Student: The target is a nuclear transport factor 2 family protein from Pseudonocardia, possibly just one domain of it.

Target sequence: MTMEIQQLMWVIEGLAEDFRTAVYVDRDLDRALALVTEDCEVRHVPAGTGADGRQALAHHLTGEVWPHLPDDLEFRRVTRTSDQRRVVAESAVTFTHDRELPWLLPGIAPTHRRVETTVVSVVTAKHRSRAGRTETWIRSHRSLWDHAGMLAAIGMPPAGIRTTQDLAV

The starting design is a 70-residue minibinder: SLAEEIRSGQAFITAEQQKFQGELADLQSQLAANSDKKERKRLKTRIRIVKEKLAKLDQMMAEVNAFAAQ

The two are predicted to dock like this:
């Protein structure tokens, strides 16, 4: 592996972490928007929510995410792998369902139950060389998790579908 | 050349280490001066993140140096 490719992988990994920090730790809109392309795609896949484009992302974060973040939301990174264009990260995520969560559990009133789940994020980068410098942004950010398991954890298991909780017997 | 690639990688890692070492010192100073519970929690989270980044950069440098010694 060349150092050039290795450095791109390091940059992309840092970019993905910076985005997560800006969104879920700092609630820093200017930083979050600076990390993404104009036409970025953000998807919370199992919930069917997200944003297409930088302006829609701004509205999504300020209207649907930040007013609803649980105070006890925690992330712990489990593993991460990348190439020069993509990062896949697995994180353990915990929170108490003490408020409506439009981007994760749309339309579900607070159950006050604790949720522990694994979230996989897939971040795709766009690189642009200009004046001998390479600049990199997030082009796509997709979050995936076991939604049936999450619903079961809050007391709303989907009918006829086995969950991680069902298999623990 | 291989030697130039190694030096480029070392320079990149060193620059990142200096950046995050400075950020860590700043965050620790802010934490020492702050009594607000929510802000202290945010600062502690940022400090943990930066320490993890520095630990990874130390590992990356060790790997580059071990490769260079072969």
């Amino acid at each position: 592996m060349t150092m050039e490719i290795q450095q791109l992988m390091w940059v992309i990994e840092g970019l993905a972490e910076d985005f997560r920090t800006a969104v879920y730790v700092d609630r820093d809109l200017d930083r979050a928007l600076a990390l993404v392309t104009e036409d970025c795609e953000v998807r919370h896949v199992p919930a069917g929510t997200g944003a297409d484009g930088r302006q829609a992302l701004a509205h999504h974060l300020t209207g649907e995410v930040w007013p609803h973040l649980p105070d006890d939301l925690e992330f712990r990174r489990v593993t991460r792998t990348s190439d020069q264009r993509r990062v896949v990260a697995e994180s353990a995520v915990t929170f108490t369902h003490d408020r409506e969560l439009p981007w994760l559990l749309p339309g579900i009133a607070p159950t006050h139950r604790r949720v522990e789940t694994t979230v996989v994020s897939v971040v795709t980068a766009k690189h642009r060389s200009r004046a001998g410098r390479t600049e990199t942004w997030i082009r796509s950010h997709r979050s995936l998790w076991d939604h049936a398991g999450m619903l079961a954890a809050i007391g709303m298991p989907p009918a006829g579908i086995r969950t991680t909780q069902d298999l623990a017997v | 050349s291989l030697a130039e690639e190694i030096r480029s990688g070392q320079a990149f890692i060193t620059a990142e280490q200096q950046k995050f070492q400075g950020e860590l010192a700043d965050l620790q100073s802010q934490l020492a001066a702050n009594s607000d519970k929510k802000e202290r929690k945010r600062l502690k989270t940022r400090i943990r993140i930066v320490k993890e980044k520095l630990a990874k950069l130390d590992q990356m440098m060790a790997e580059v140096n071990a490769f260079a010694a072969q």

Where does it sit?

Tutor: Its two helices lie against a mostly helical site, including the target's M3, Q7, W10, V25 and D26. Every structure and binding effect here is computed, not measured.

Student: With R42A as the first step, would the binder hold on more firmly?

Tutor: Yes, more firmly, the prediction says. In helix 2, R42 lies against the target's V25 and forms a salt bridge with its D26; alanine hardly reaches either. Elsewhere, the binder's E16 and F20 engage the target's W10, while some helix 1 contacts fade. That resettling may explain the gain. A42 carries forward.

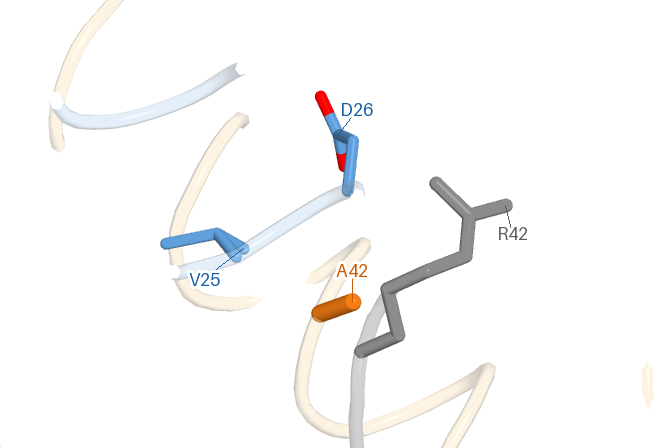
R42A beside the target's V25 and D26, with the old side chain gray, the new one orange and target residues blue. Here and below, any dashes link polar atoms that lie close in one sampled model; the text goes by what most predictions agree on, which may be fewer bonds.

Student: Claim: adding K53R beats the best design so far. Agree or disagree?

Tutor: Agree, it is predicted to bind better, and it stays. This helix 2 position keeps touching the target's W10, but trades a salt bridge with the target's D18 for a hydrogen bond to the W10 backbone. Arginine's broad tip probably suits that spot.

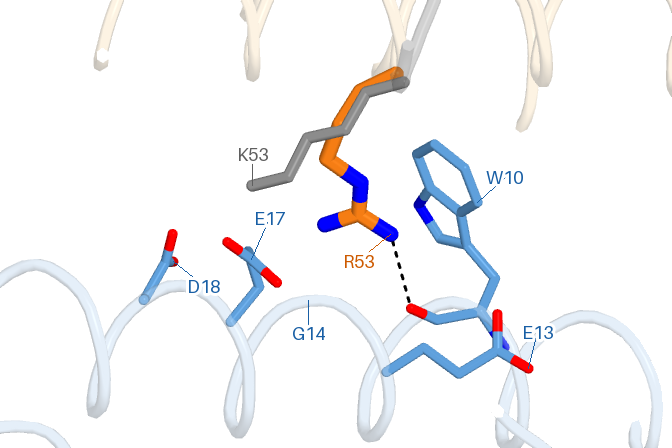
K53R with the target's W10 and D18.

Student: Does I6Y make a better binder?

Tutor: No, a far worse one in the model. I6, in helix 1, only grazes the target's M3. With tyrosine the binder cannot be placed reliably; perhaps the ring is too bulky.

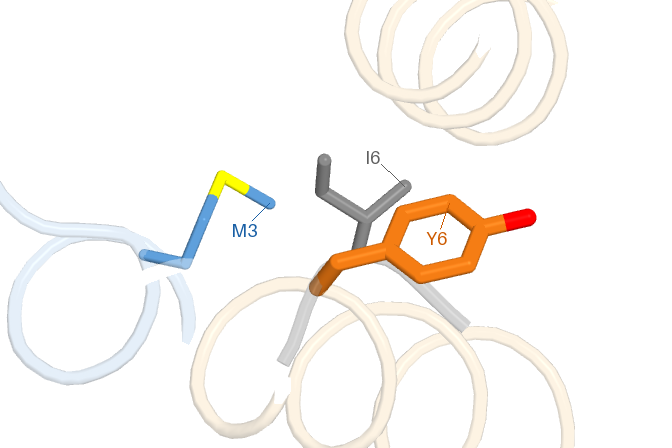
I6Y near the target's M3.

Student: Would R46T with R53V tighten the hold?

Tutor: No, the predicted hold is far weaker, with no dependable placement. R46, in helix 2, hydrogen-bonds to the target's T21 and pairs with its D26, while R53 engages the target's W10. Short, uncharged replacements probably cannot do those jobs, but the blame can't be divided.

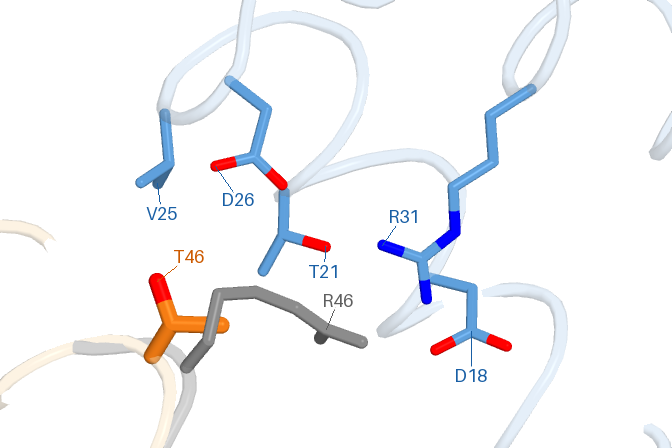
R46T, laid onto the earlier pose, with the target's T21 and D26.

Student: Claim: R46Q is an improvement.

Tutor: Disagree; computed binding is far worse, and the placement is uncertain. Glutamine can hydrogen-bond but cannot form a salt bridge with the target's D26. That charge pairing seems to outweigh any repulsion from the target's nearby R31.

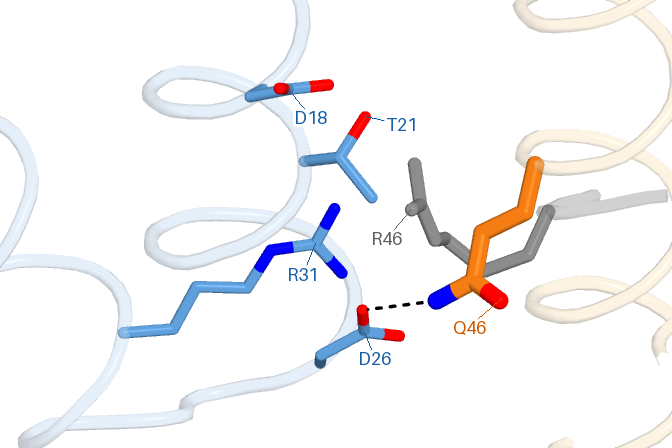
R46Q with the target's T21, D26 and R31.

Student: Does F20Y improve it?

Tutor: Yes, predicted binding improves, and Y20 is kept. This helix 1 ring actually touches the target's W10 less. The binder's A42 and R46 settle against the target's V25 and T21 respectively, while its E52 loses a salt bridge to the target's R77. The benefit may be indirect.

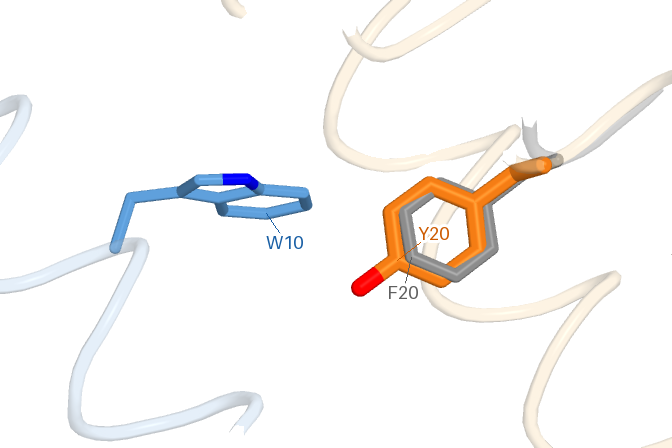
F20Y beside the target's W10.

Student: Would G9Y give a firmer grip?

Tutor: No, a far weaker one is expected. G9, in helix 1, just brushes the target's M3 and Q7. Tyrosine adds considerable bulk, but with no trustworthy placement the cause is unclear.

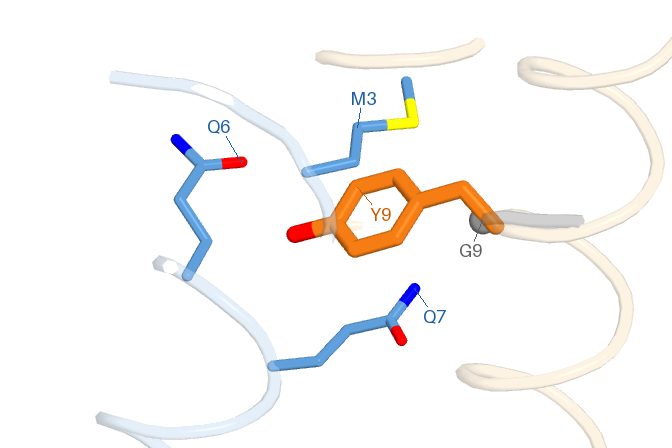
G9Y, laid onto the earlier pose, with the target's M3, Q6 and Q7.

Student: Claim: E5S binds better.

Tutor: Disagree; it is predicted to bind worse. Both side chains barely reach the target's M3 from helix 1, so the contacts don't explain it.

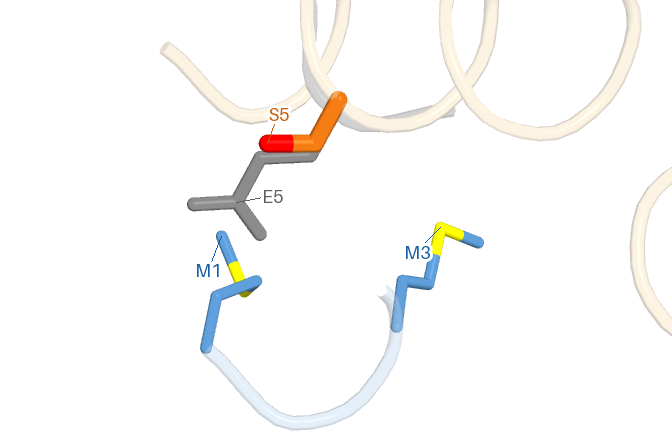
E5S near the target's M1 and M3.

Student: Does R53K make it a better binder?

Tutor: No, a far worse one by prediction. Lysine still touches the target's W10 and regains the salt bridge to its D18, but loses the backbone hydrogen bond. Both directions of this substitution favor arginine, suggesting that bond matters more.

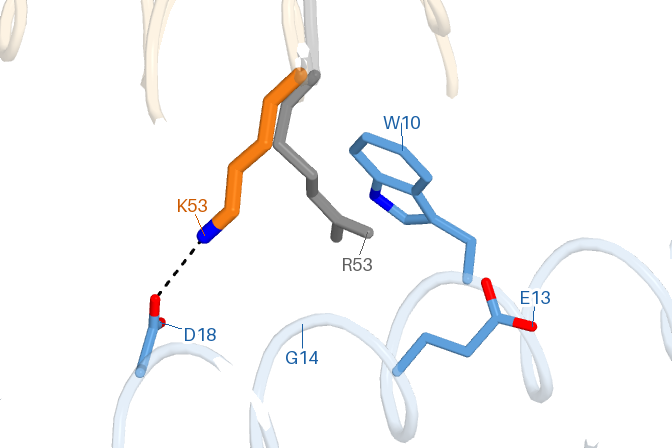
R53K with the target's W10 and D18.

Student: Would it hold more firmly with A42W?

Tutor: No, far less firmly in the model. Alanine rests against the target's V25, whereas tryptophan meets the target's A34, with the binder in a different pose. The large ring may not fit the original arrangement.

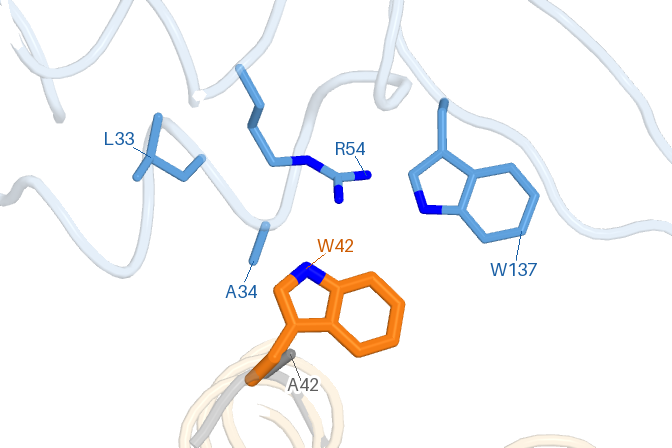
A42W, with the old binder laid onto the new pose, near the target's L33 and A34.

Student: Claim: E52D with V64A beats the best design so far.

Tutor: Disagree; predicted binding is worse. Both are in helix 2. E52 hardly touches the target's R77, while aspartate pairs with its R31 in a changed pose. Trimming V64 loses a contact with the target's M3. Neither substitution can be singled out.

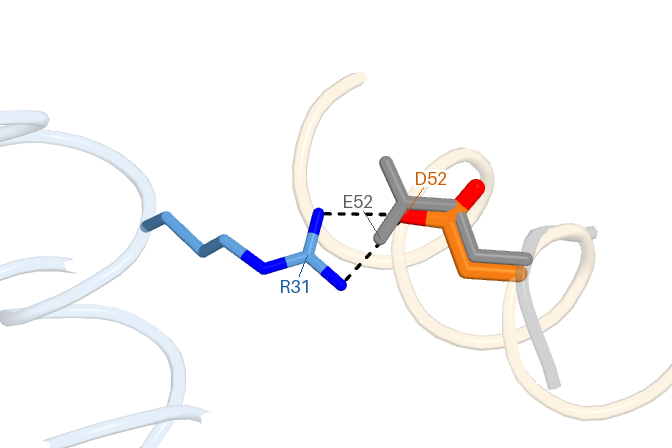
E52D, with the old binder laid onto the new pose, beside the target's R31.

Student: Does F12Y help?

Tutor: No, computed binding is far worse, without a reliable placement. F12, in helix 1, nestles against the target's Q7, W10 and V11. An added hydroxyl may be unwelcome in that largely nonpolar patch.

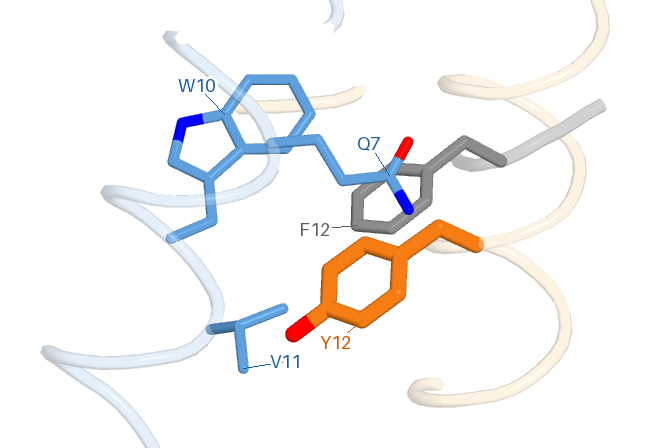
F12Y with the target's Q7, W10 and V11.

Student: Would F12M hold more firmly?

Tutor: No, far less firmly is the prediction, and the placement is again uncertain. Methionine is nonpolar but flexible, so this patch seems to need phenylalanine's flat shape too.

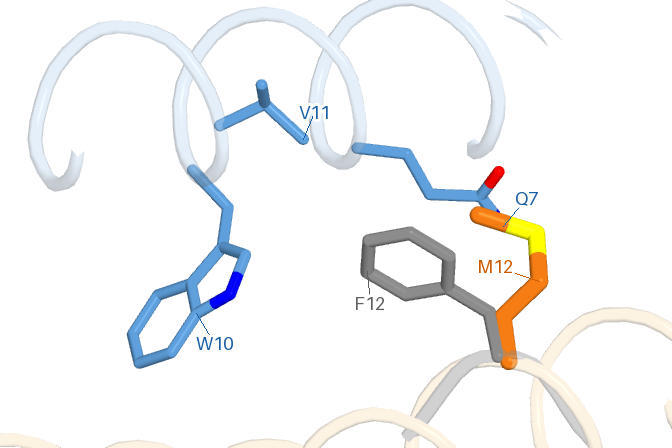
F12M, laid onto the earlier pose, with the target's Q7, W10 and V11.

Student: Claim: G9Y together with A42R is better.

Tutor: Agree, the pair is predicted to bind better, and both carry forward. Y9 now lies against the target's M3, Q6 and Q7, while R42 touches its V25 and restores the salt bridge to its D26. The binder's I6 takes over from V64 against the target's M3, and E52 again pairs with the target's R77. G9Y alone fares badly, and removing R42 helps earlier, so the effects seem to depend on context. Perhaps R42 steadies a pose that accommodates the ring.

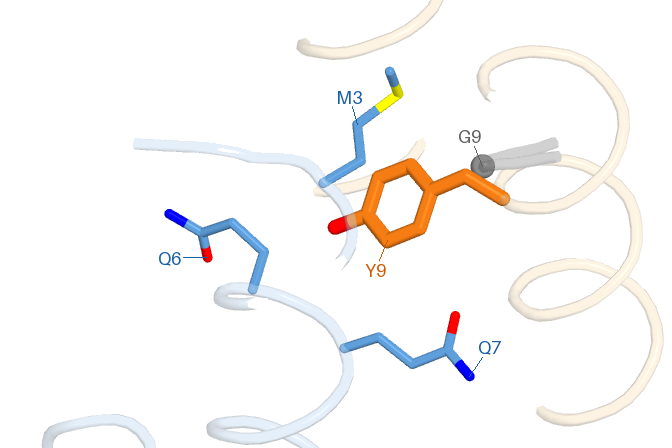
G9Y with the target's M3, Q6 and Q7.

Student: Does I6W with F12R make a better binder?

Tutor: No, a far worse one in the model, with no credible placement. Tryptophan adds bulk where I6 meets the target's M3, and arginine brings charge to the patch F12 covers. Either could be responsible.

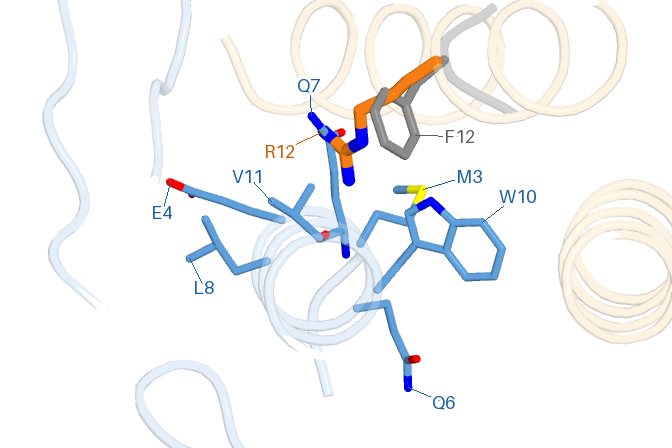
F12R, laid onto the earlier pose, with the target's Q7, W10 and V11.

Student: Would R46Q strengthen the hold in this background?

Tutor: No, the predicted hold is weaker. Glutamine hydrogen-bonds to the target's D26 but gives up the salt bridge and the contact with its V25. The drop is milder than before, possibly because R42 now also pairs with D26.

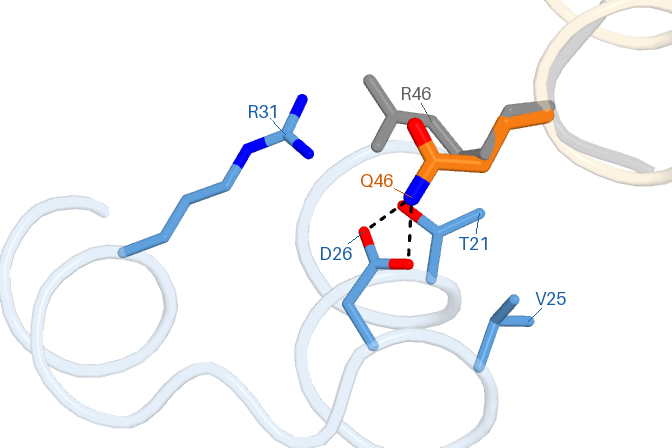
R46Q with the target's V25, D26 and R31.

Student: Claim: L57V binds better.

Tutor: Disagree; it is predicted to be about equal, so L57 stays. Both side chains touch the target's W10 from helix 2, and the smaller one apparently suffices.

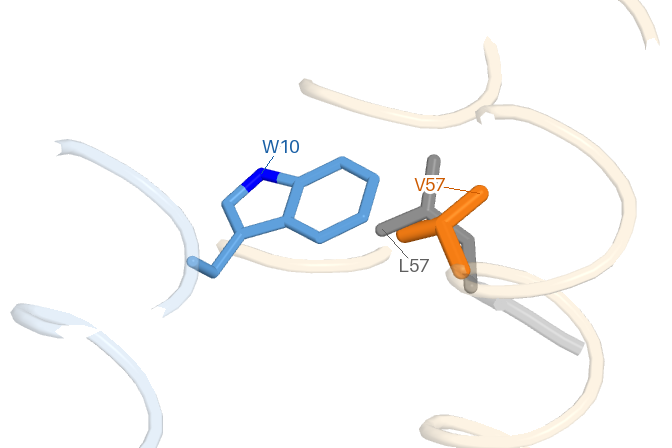
L57V beside the target's W10.

Student: Does R53L make a better binder?

Tutor: No, a far worse one by prediction, and it cannot be placed with confidence. Leucine could touch the target's W10, but its side chain cannot hydrogen-bond to the backbone, which fits the lysine result.

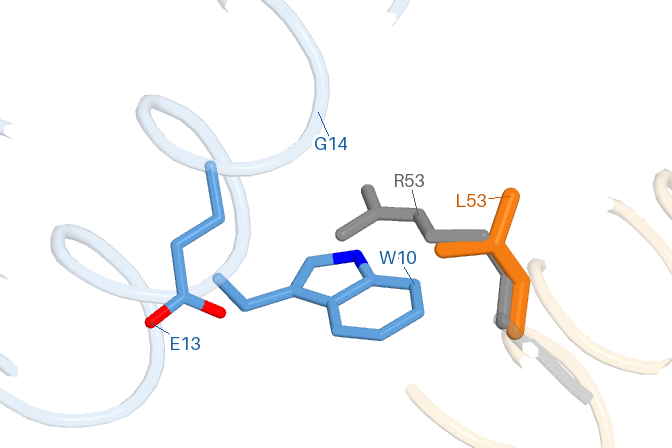
R53L, laid onto the earlier pose, with the target's W10, E13 and G14.

Student: Which design comes out best overall?

Tutor: The one with G9Y, F20Y and K53R, and position 42 back to arginine. It is predicted to bind far better than the start, with a confidently modelled interface.

Final sequence: SLAEEIRSYQAFITAEQQKYQGELADLQSQLAANSDKKERKRLKTRIRIVKERLAKLDQMMAEVNAFAAQ

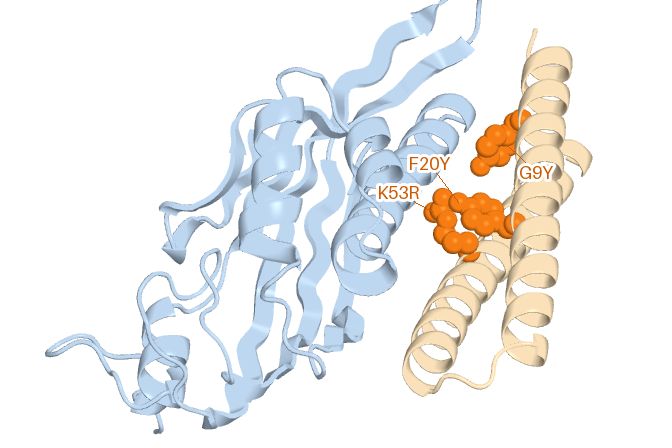
The final complex, with the target pale blue, the binder pale orange and side chains that differ from the start as orange spheres.

Student: So what does this target want from a binder?

Tutor: The predictions favor surrounding the target's W10, using the binder's F12, E16, Y20, R53, K56, L57 and M60. Position 12 prefers phenylalanine, and 53 an arginine that reaches the backbone, while 57 accepts leucine or valine. Near the target's V25 and D26, they favor arginine at binder position 46. Tyrosine at 9, covering the target's M3, Q6 and Q7, is favored when paired with arginine at 42. The binder's K38, K41 and E52 add salt bridges to the target's D71, E74 and R77, though their individual worth is untested.

The predictions argue against large rings at 6 or 42, replacing F12 even conservatively, and removing the charge at 46. They also caution against assuming a new salt bridge is a gain, or that a substitution behaves the same in every background.